A 69-residue minibinder against an OmpH family outer membrane protein: design review

The target is an OmpH family outer membrane protein from a Saprospiraceae bacterium, and the sequence used may be a single domain of it.

Target sequence: MKHLFMVFFLFFIGFTMNGQKNITFINQQVENLEIQLVKKGEHLKLTTLQLEELSKIFNEKFERVQTVLAKYSVKSEVSKEMTKIEDEFTPKVESILTFNQRLALHNERKKPVKSSLE

Starting binder sequence: DDDDDDDNGDDGEIMGRALQIWQQFKAGLISRSEARRRLRRLRESVRDNPPLQAFIEAILDLIEARSDQ

Structure prediction before any mutation:
Amino acid sequence: MKHLFMVFFLFFIGFTMNGQKNITFINQQVENLEIQLVKKGEHLKLTTLQLEELSKIFNEKFERVQTVLAKYSVKSEVSKEMTKIEDEFTPKVESILTFNQRLALHNERKKPVKSSLE
Amino acid sequence: DDDDDDDNGDDGEIMGRALQIWQQFKAGLISRSEARRRLRRLRESVRDNPPLQAFIEAILDLIEARSDQ
């Protein structure tokens, strides 16, 4: 067992986790995006570079959502602010994605092949 | 800090889950009734946190306002 190295490594991990309460939000947003991409193909999975850039964008989004929670308690105001946030951050997220990744997200929403008439 | 089952949940987790459900509904991955059910369950998990409850209810309003997806 790595005695002193394990202690230092666990301390470093703990310090990082204590300093970033936004990490769960970021992971949820990234996971949601990757689920939609991977449905269209494993080759559309987010790369490490994309994950790093998206993490910065989603951290900014987290701060905006936190501000909404701190400032508004009326759900109609929260809804309005969240719509603004989604409209602002959607193009930022899409700017990180490749053309094929963006195309996959677009096709998922509309389903271009509808064999059924219903 | 007297207990873990109240508001000790990570606000980021709840916000992220609510947005995830909303985006999956907008993407057509889940129906409106399924999104509503998941958001109600999420709201139950924060029953003593009024700001997060209001947040989740705001997302529910966004789902209801989309008439037909």

Every structure and every binding result described here was computed by a model; none was measured in a laboratory.

The first candidate carried two swaps, L19R and L29M, and was compared with the starting design, which served as the first baseline. Its predicted binding was greatly reduced, so the baseline stayed as it was. L19 is in the binder's first helix, where it touched the target's F25 and M82. L29, in the loop after that helix, lay against the target's Q36, K39 and E108. With both swaps in place the model no longer settled on a placement for the binder, so no new contacts can be read. A likely reason is that R19 put a positive charge where an oily side chain had met oily neighbors. The share owed to L29M cannot be separated.

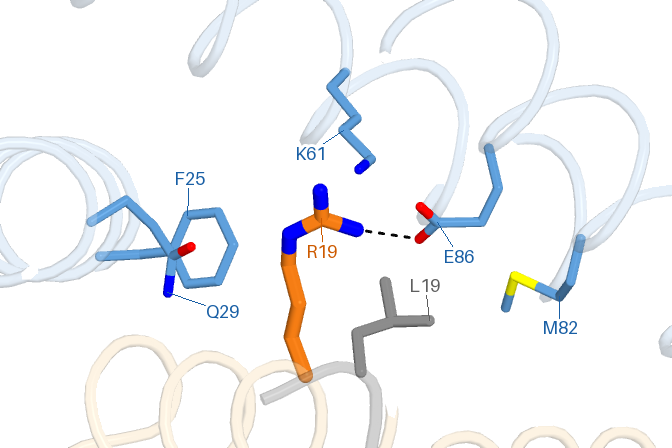
Close-up of the L19R swap, with the old side chain in gray, the new one in orange and the target's F25, Q29, K61, M82 and E86 in blue. Only one of the repeated predictions is pictured each time, with dashes for its possible hydrogen bonds; only those that persist from model to model count as bonds in the text.

Next came F55W, in the binder's third helix. The modelled interaction became much weaker, and the baseline was kept. F55 had been resting against the target's V65, L69 and M82, a wholly hydrophobic set of neighbors. Tryptophan is also aromatic and hydrophobic, so polarity is an unlikely culprit. Its larger size is the simpler suspect, though without a trustworthy pose that remains an inference.

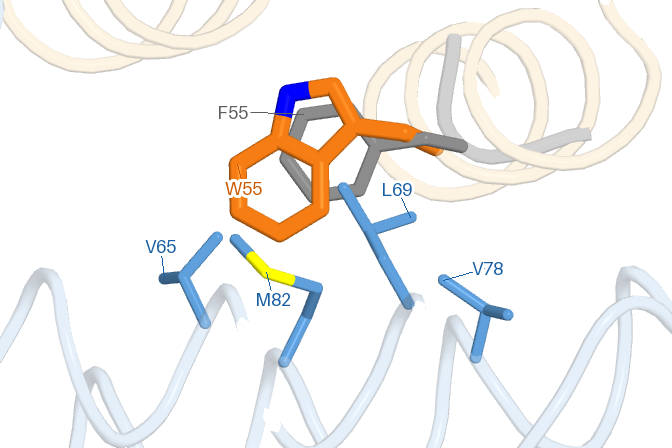
Close-up of the F55W swap with the target's V65, L69, V78 and M82.

The following candidate tested A58L, also in the third helix. Its predicted effect was strongly negative, and the swap was dropped. A58 sat against the target's K75, V78 and S79, and its backbone hydrogen-bonded to S79. Leucine suits V78 in polarity but is much larger than alanine, and the close approach around A58 probably left little room for it. The model gave no dependable placement for this version.

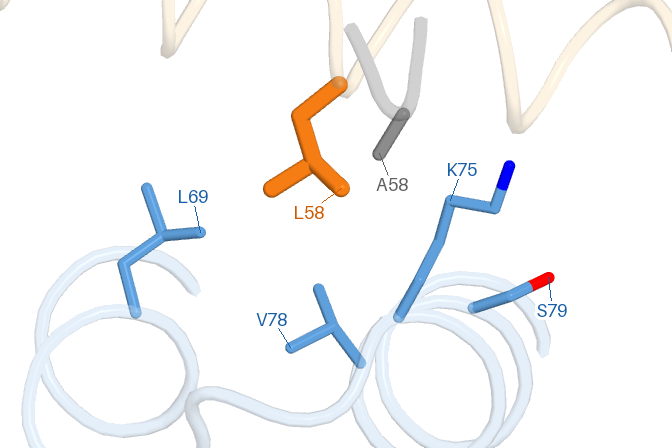
Close-up of the A58L swap with the target's L69, K75, V78 and S79.

Two swaps were then made together: G12N, in the first helix, and S67P, in the loop near the binder's end. Predicted affinity was higher, and both were carried forward into a new baseline. G12 had made only marginal contact with the target's T24, F25 and F62, whereas N12 hydrogen-bonded to the target's Q66 and lay against it. That is a reasonable source of the gain, since glycine has no side chain to offer and asparagine's is polar, like glutamine's. Residue 67 had no lasting contact with the target before or after. Other contacts shifted too: W22 gained a hydrogen bond to the target's E86, while E13 lost its contact with T24. Because the swaps arrived as a pair, neither can be given the credit alone.

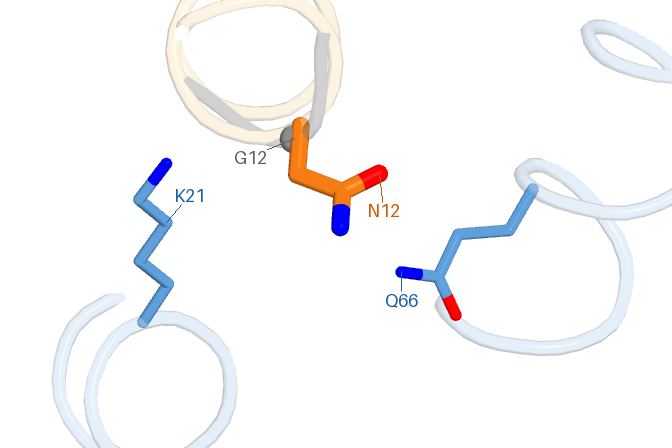
Close-up of the G12N swap, with the old binder laid onto the new pose and the target's K21 and Q66 shown.

W22K was tried on this new baseline. Predicted binding was much reduced, and W22 was retained. This first-helix tryptophan both rested against the target's E86 and hydrogen-bonded to it. Lysine's positive charge might seem a good match for a glutamate, yet the model could not place the variant reliably. It appears that charge alone did not make up for the lost aromatic side chain.

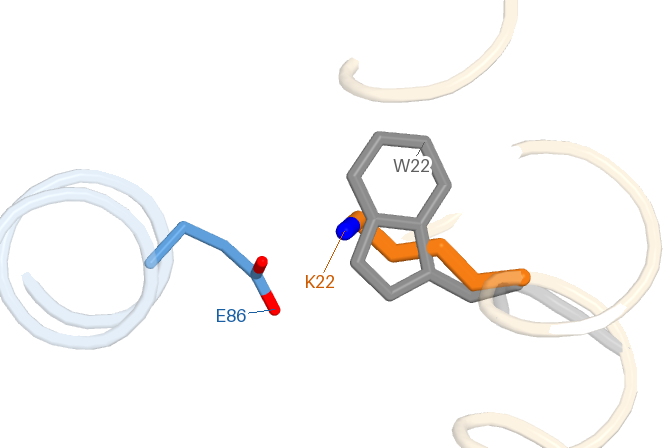
Close-up of the W22K swap, with the variant laid onto the earlier design's pose and the target's E86 shown.

A candidate with A54Q and E57Q, both in the third helix, followed. The modelled interaction weakened greatly, and neither swap was kept. A54 touched the target's S73, V74 and K75, while E57 lay against K75. The pair made one small side chain longer and polar, and took a negative charge away from beside a lysine. Either change could have hurt, and this candidate does not tell them apart. The binder's position was too uncertain to show what replaced the old contacts.

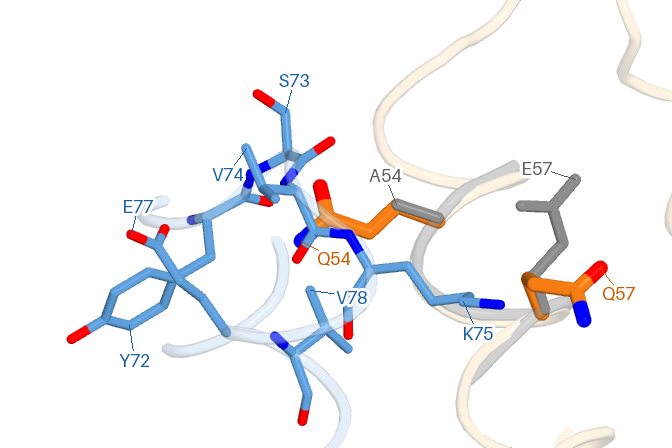
Close-up of the A54Q and E57Q swaps, with the variant laid onto the earlier design's pose and the target's Y72, S73, V74, K75, E77 and V78 shown.

Q23R and E57D were then paired. Predicted affinity was far lower, leaving the baseline unchanged. Q23, in the first helix, had been in contact with the target's Q29, and E57 again faced K75. Aspartate keeps the negative charge but is shorter than glutamate, so it may have reached K75 less well. Arginine at 23 brought a bulkier, charged group to a polar neighbor. The model was unsure of the resulting complex, and the two effects remain entangled.

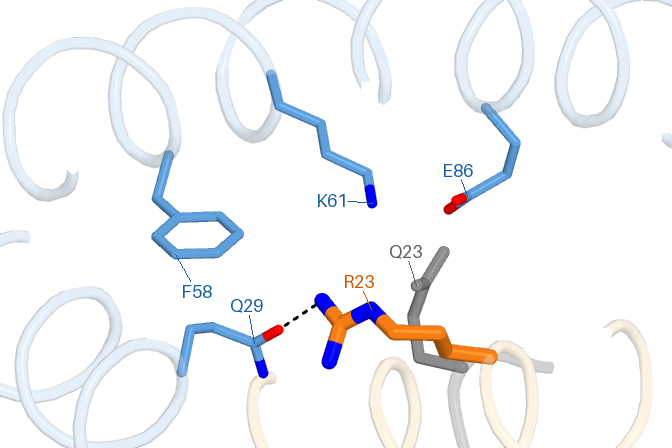
Close-up of the Q23R swap with the target's Q29, F58, K61 and E86.

Another double candidate, L19S with L29S, revisited two positions from the first trial. The predicted effect was strongly negative, and both leucines stayed. In the current baseline L19 met the target's F25, F62 and V65, and L29 met N32. Serine is smaller and polar, a poor substitute for leucine among hydrophobic neighbors, which probably counted most at position 19. No reliable pose came back, and the part played by L29S is unknown.

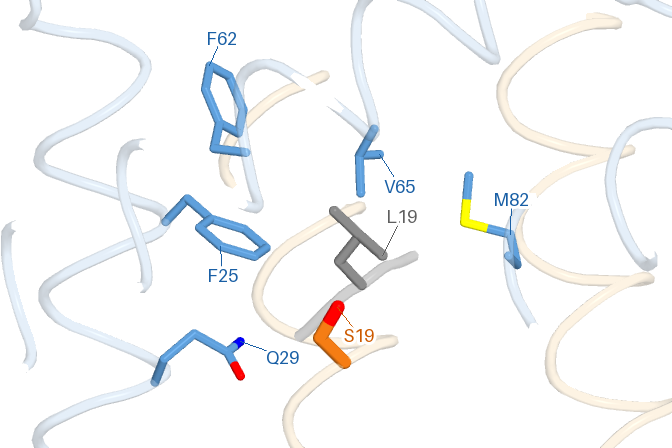
Close-up of the L19S swap with the target's F25, Q29, F62, V65 and M82.

Q24N and E57Q were combined in the next candidate. Predicted binding fell sharply, and the baseline was kept. Q24, in the first helix, had only a slight contact with the target's N32, and asparagine is a shorter side chain of the same chemical kind. E57Q again removed the negative charge facing the target's K75, which looks like the more serious change. That is still a guess, because the swaps were not tested separately and the model offered no trustworthy arrangement.

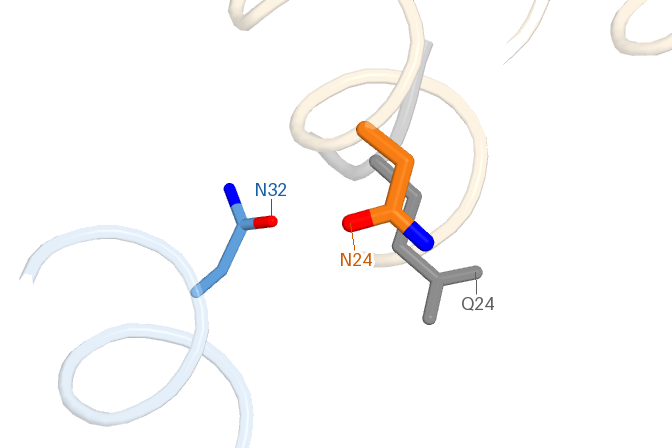
Close-up of the Q24N swap with the target's N32.

Position 55 was then tested from the other direction with F55V. The modelled interaction was weaker, plainly but not drastically, and F55 remained. Here the model did place the binder. F55 had touched the target's V65, L69, V78 and M82; V55 kept L69 and V78 but lost the other two. D61, further along the same helix, also lost its salt bridge with the target's K75. Valine is hydrophobic but smaller than phenylalanine, so it probably filled the site less completely.

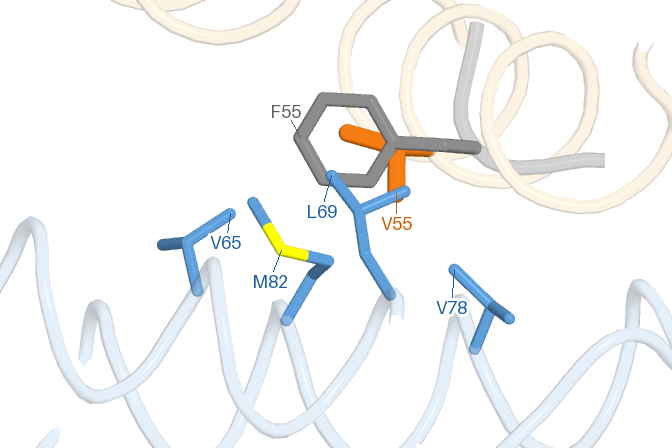
Close-up of the F55V swap with the target's V65, L69, V78 and M82.

M15I was a single swap in the first helix. Predicted binding improved, and I15 joined the baseline alongside N12 and P67. The contacts do not explain why. M15 had touched the target's F62, V65, Q66 and L69, and I15 kept all of these except Q66. Elsewhere, L19 lost V65, L29 lost N32 and L52 lost L69. Isoleucine is hydrophobic like methionine but less flexible, which may have helped, although the contact list alone would have suggested a loss.

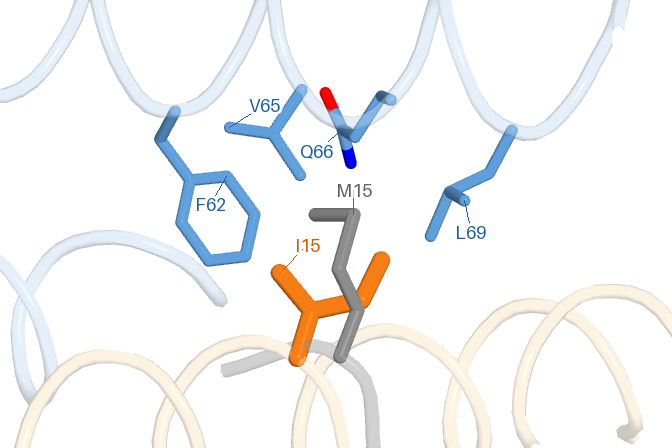
Close-up of the M15I swap with the target's F62, V65, Q66 and L69.

The next candidate replaced the recently gained asparagine: N12Y. Predicted affinity was lower, and N12 was kept. N12 had lain against the target's F62 and hydrogen-bonded to Q66. Y12 still met F62 and added K21, but the hydrogen bond to Q66 was gone, and A54 lost its contact with V74. The larger aromatic ring apparently did not repay the loss of that polar partnership.

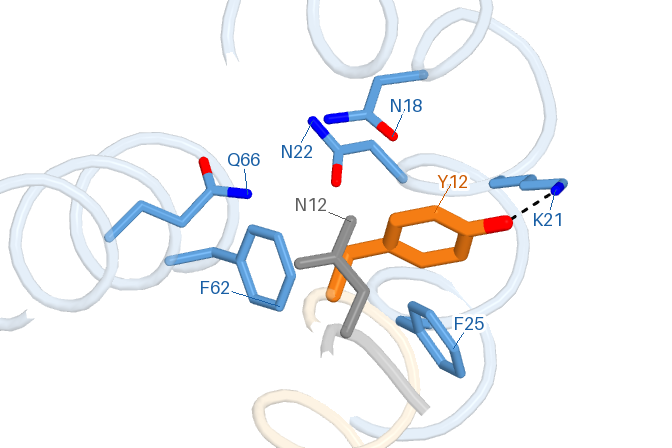
Close-up of the N12Y swap with the target's N18, K21, N22, F25, F62 and Q66.

R66S altered the loop near the binder's end. Predicted binding was essentially unchanged, and the swap was not adopted. R66 had been near the target's R109, a pairing of two positive charges that should repel. S66 removed that clash and made no lasting contact of its own. Since relieving it brought no visible benefit, the repulsion probably mattered little here.

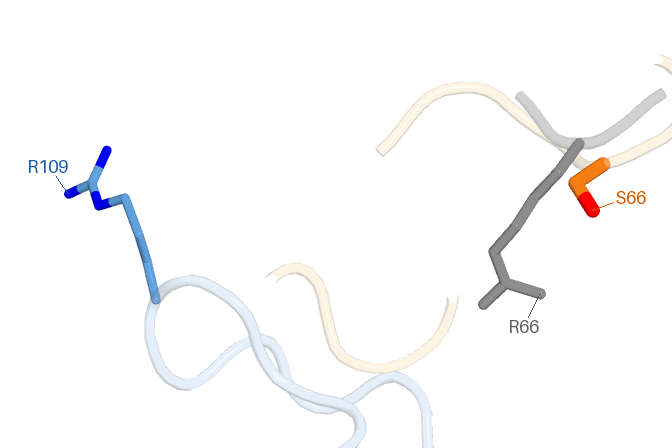
Close-up of the R66S swap with the target's R109.

L19A then tested position 19 by itself. The modelled interaction became much weaker, and the leucine stayed. L19 was listed against the target's F25 in this baseline. Alanine is still nonpolar, so the likely problem is the loss of hydrophobic bulk. As with the earlier changes here, the model could not settle on a pose, but this time no second swap clouds the reading.

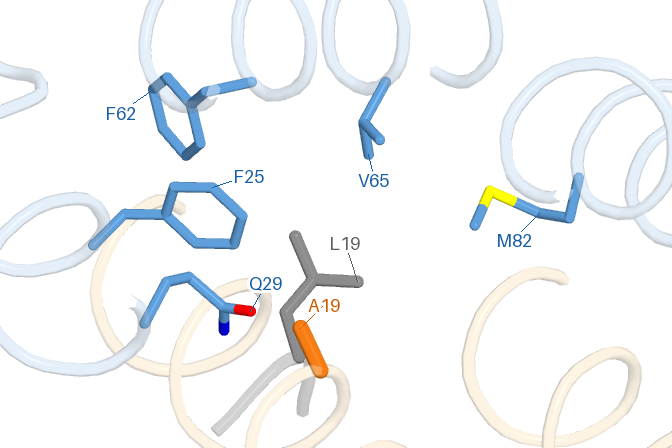
Close-up of the L19A swap with the target's F25, Q29, F62, V65 and M82.

E57K did the same for position 57, which had previously changed only in company. Its predicted effect was strongly negative, and E57 was retained. The glutamate had been in contact with the target's K75. Lysine reverses the charge and sets positive against positive, a plausible reason for the model's failure to find a secure placement.

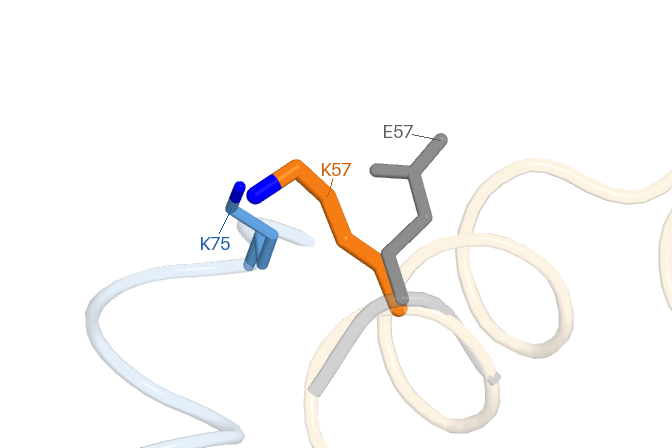
Close-up of the E57K swap, with the variant laid onto the earlier design's pose and the target's K75 shown.

With A58I, the third helix was again given a larger side chain at position 58. Predicted binding was much reduced, so the alanine stayed. A58 touched the target's V78 and S79 in this baseline. Isoleucine, like the leucine tried earlier, is hydrophobic but considerably bigger, and both lost the confident pose. Crowding is the reading that fits the two results.

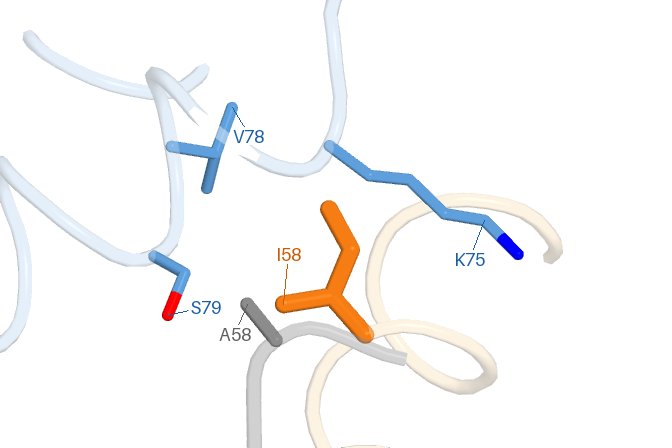
Close-up of the A58I swap with the target's K75, V78 and S79.

I59P came next, one position along. Predicted affinity was far lower, and I59 was kept. This residue made only a glancing contact with the target's M82, so lost contact is a weak explanation. Proline commonly disrupts helices, and position 59 is within one that carries several interface residues. Damage to the helix itself is therefore the more likely cause, though the uncertain model cannot confirm it.

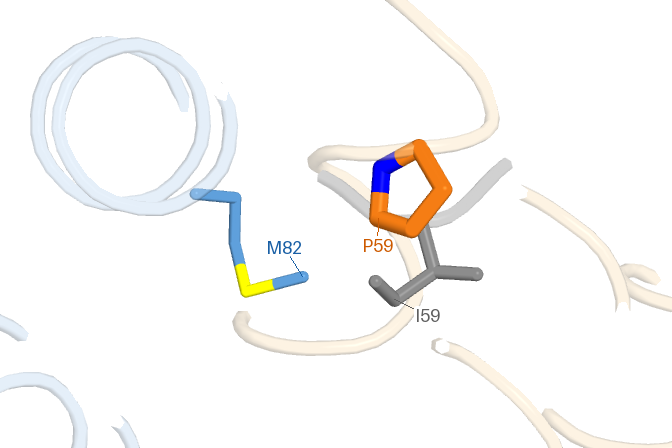
Close-up of the I59P swap with the target's M82.

A27L enlarged a residue near the end of the first helix. The modelled interaction became much stronger, and L27 joined the baseline. A27 had touched only the target's Q36. L27 reached N32, L33 and Q36, and its backbone hydrogen-bonded to Q36. Nearby, Q23 gained a hydrogen bond to N32, and L29 gained contact with Q36. The larger hydrophobic side chain probably helped by meeting L33 and covering more of the surface around it.

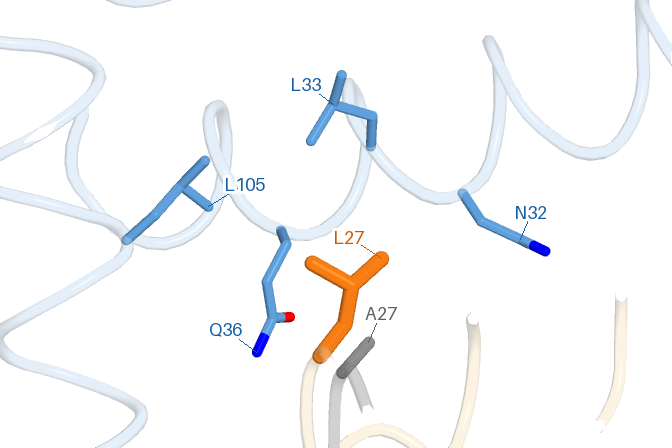
Close-up of the A27L swap with the target's N32, L33, Q36 and L105.

E13Q removed a negative charge from the first helix. Predicted binding was unchanged within the model's resolution, and E13 was kept. The glutamate had no lasting contact with the target in this baseline, whereas Q13 rested against F25. That extra contact brought no evident gain, perhaps because a polar glutamine has little to offer a phenylalanine.

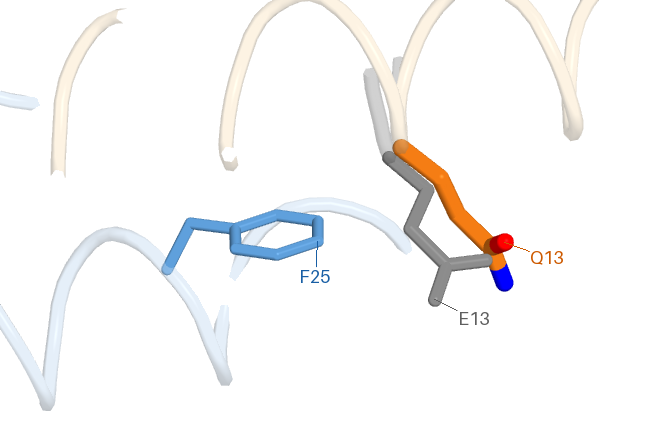
Close-up of the E13Q swap with the target's F25.

The best design overall was therefore the baseline carrying G12N, S67P, M15I and A27L, with predicted binding far better than that of the starting design.

Final binder sequence: DDDDDDDNGDDNEIIGRALQIWQQFKLGLISRSEARRRLRRLRESVRDNPPLQAFIEAILDLIEARPDQ

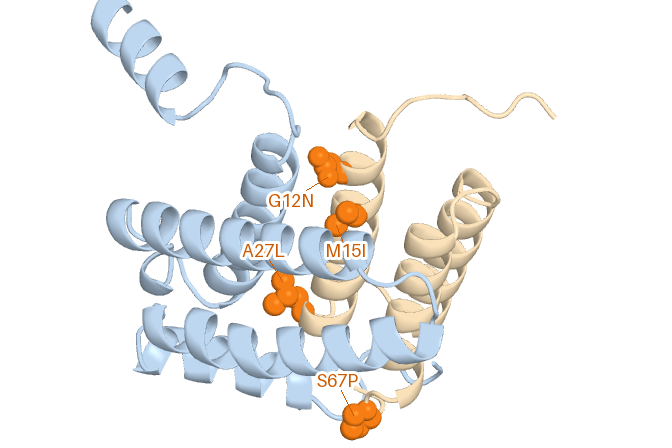
The whole final complex, with the target in pale blue, the binder in pale orange and the side chains that differ from the start as orange spheres.

Taken together, the predictions favor a binder that presents two helices with different jobs. On the first, positions 15 and 19 should be hydrophobic, facing the target's F25, F62, V65 and L69. Isoleucine was preferred to methionine at 15, for reasons the contacts leave open. Leucine is the safe choice at 19: alanine alone was predicted to be very costly, and serine and arginine failed in paired candidates. Position 27 favors a leucine over an alanine, near N32, L33 and Q36. Position 22 favors tryptophan beside E86, and lysine was a poor replacement. Position 12 favors asparagine over tyrosine, with Q66 as its partner; its advantage over glycine is less certain because S67P came with it.

On the third helix, size matters most. Position 55 favors phenylalanine against V65, L69 and M82, since both the larger tryptophan and the smaller valine were predicted to be worse. Position 58 favors a small alanine beside V78 and S79, and bulky leucine or isoleucine is best avoided. Position 57 favors glutamate near K75. Lysine there was strongly disfavored on its own, while glutamine and aspartate appeared only in poor pairs, so their separate costs are unknown. D61 also forms a salt bridge with K75 and K26 one with E86; neither was changed, but both suit their partners' charges and seem worth keeping. Proline within this helix is a risk even where target contact is slight.

Positions 13 and 66 look more forgiving, as the single swaps tried there made little predicted difference. Positions 23, 24, 29 and 54 were changed only in combination, so the predictions support caution there rather than firm rules.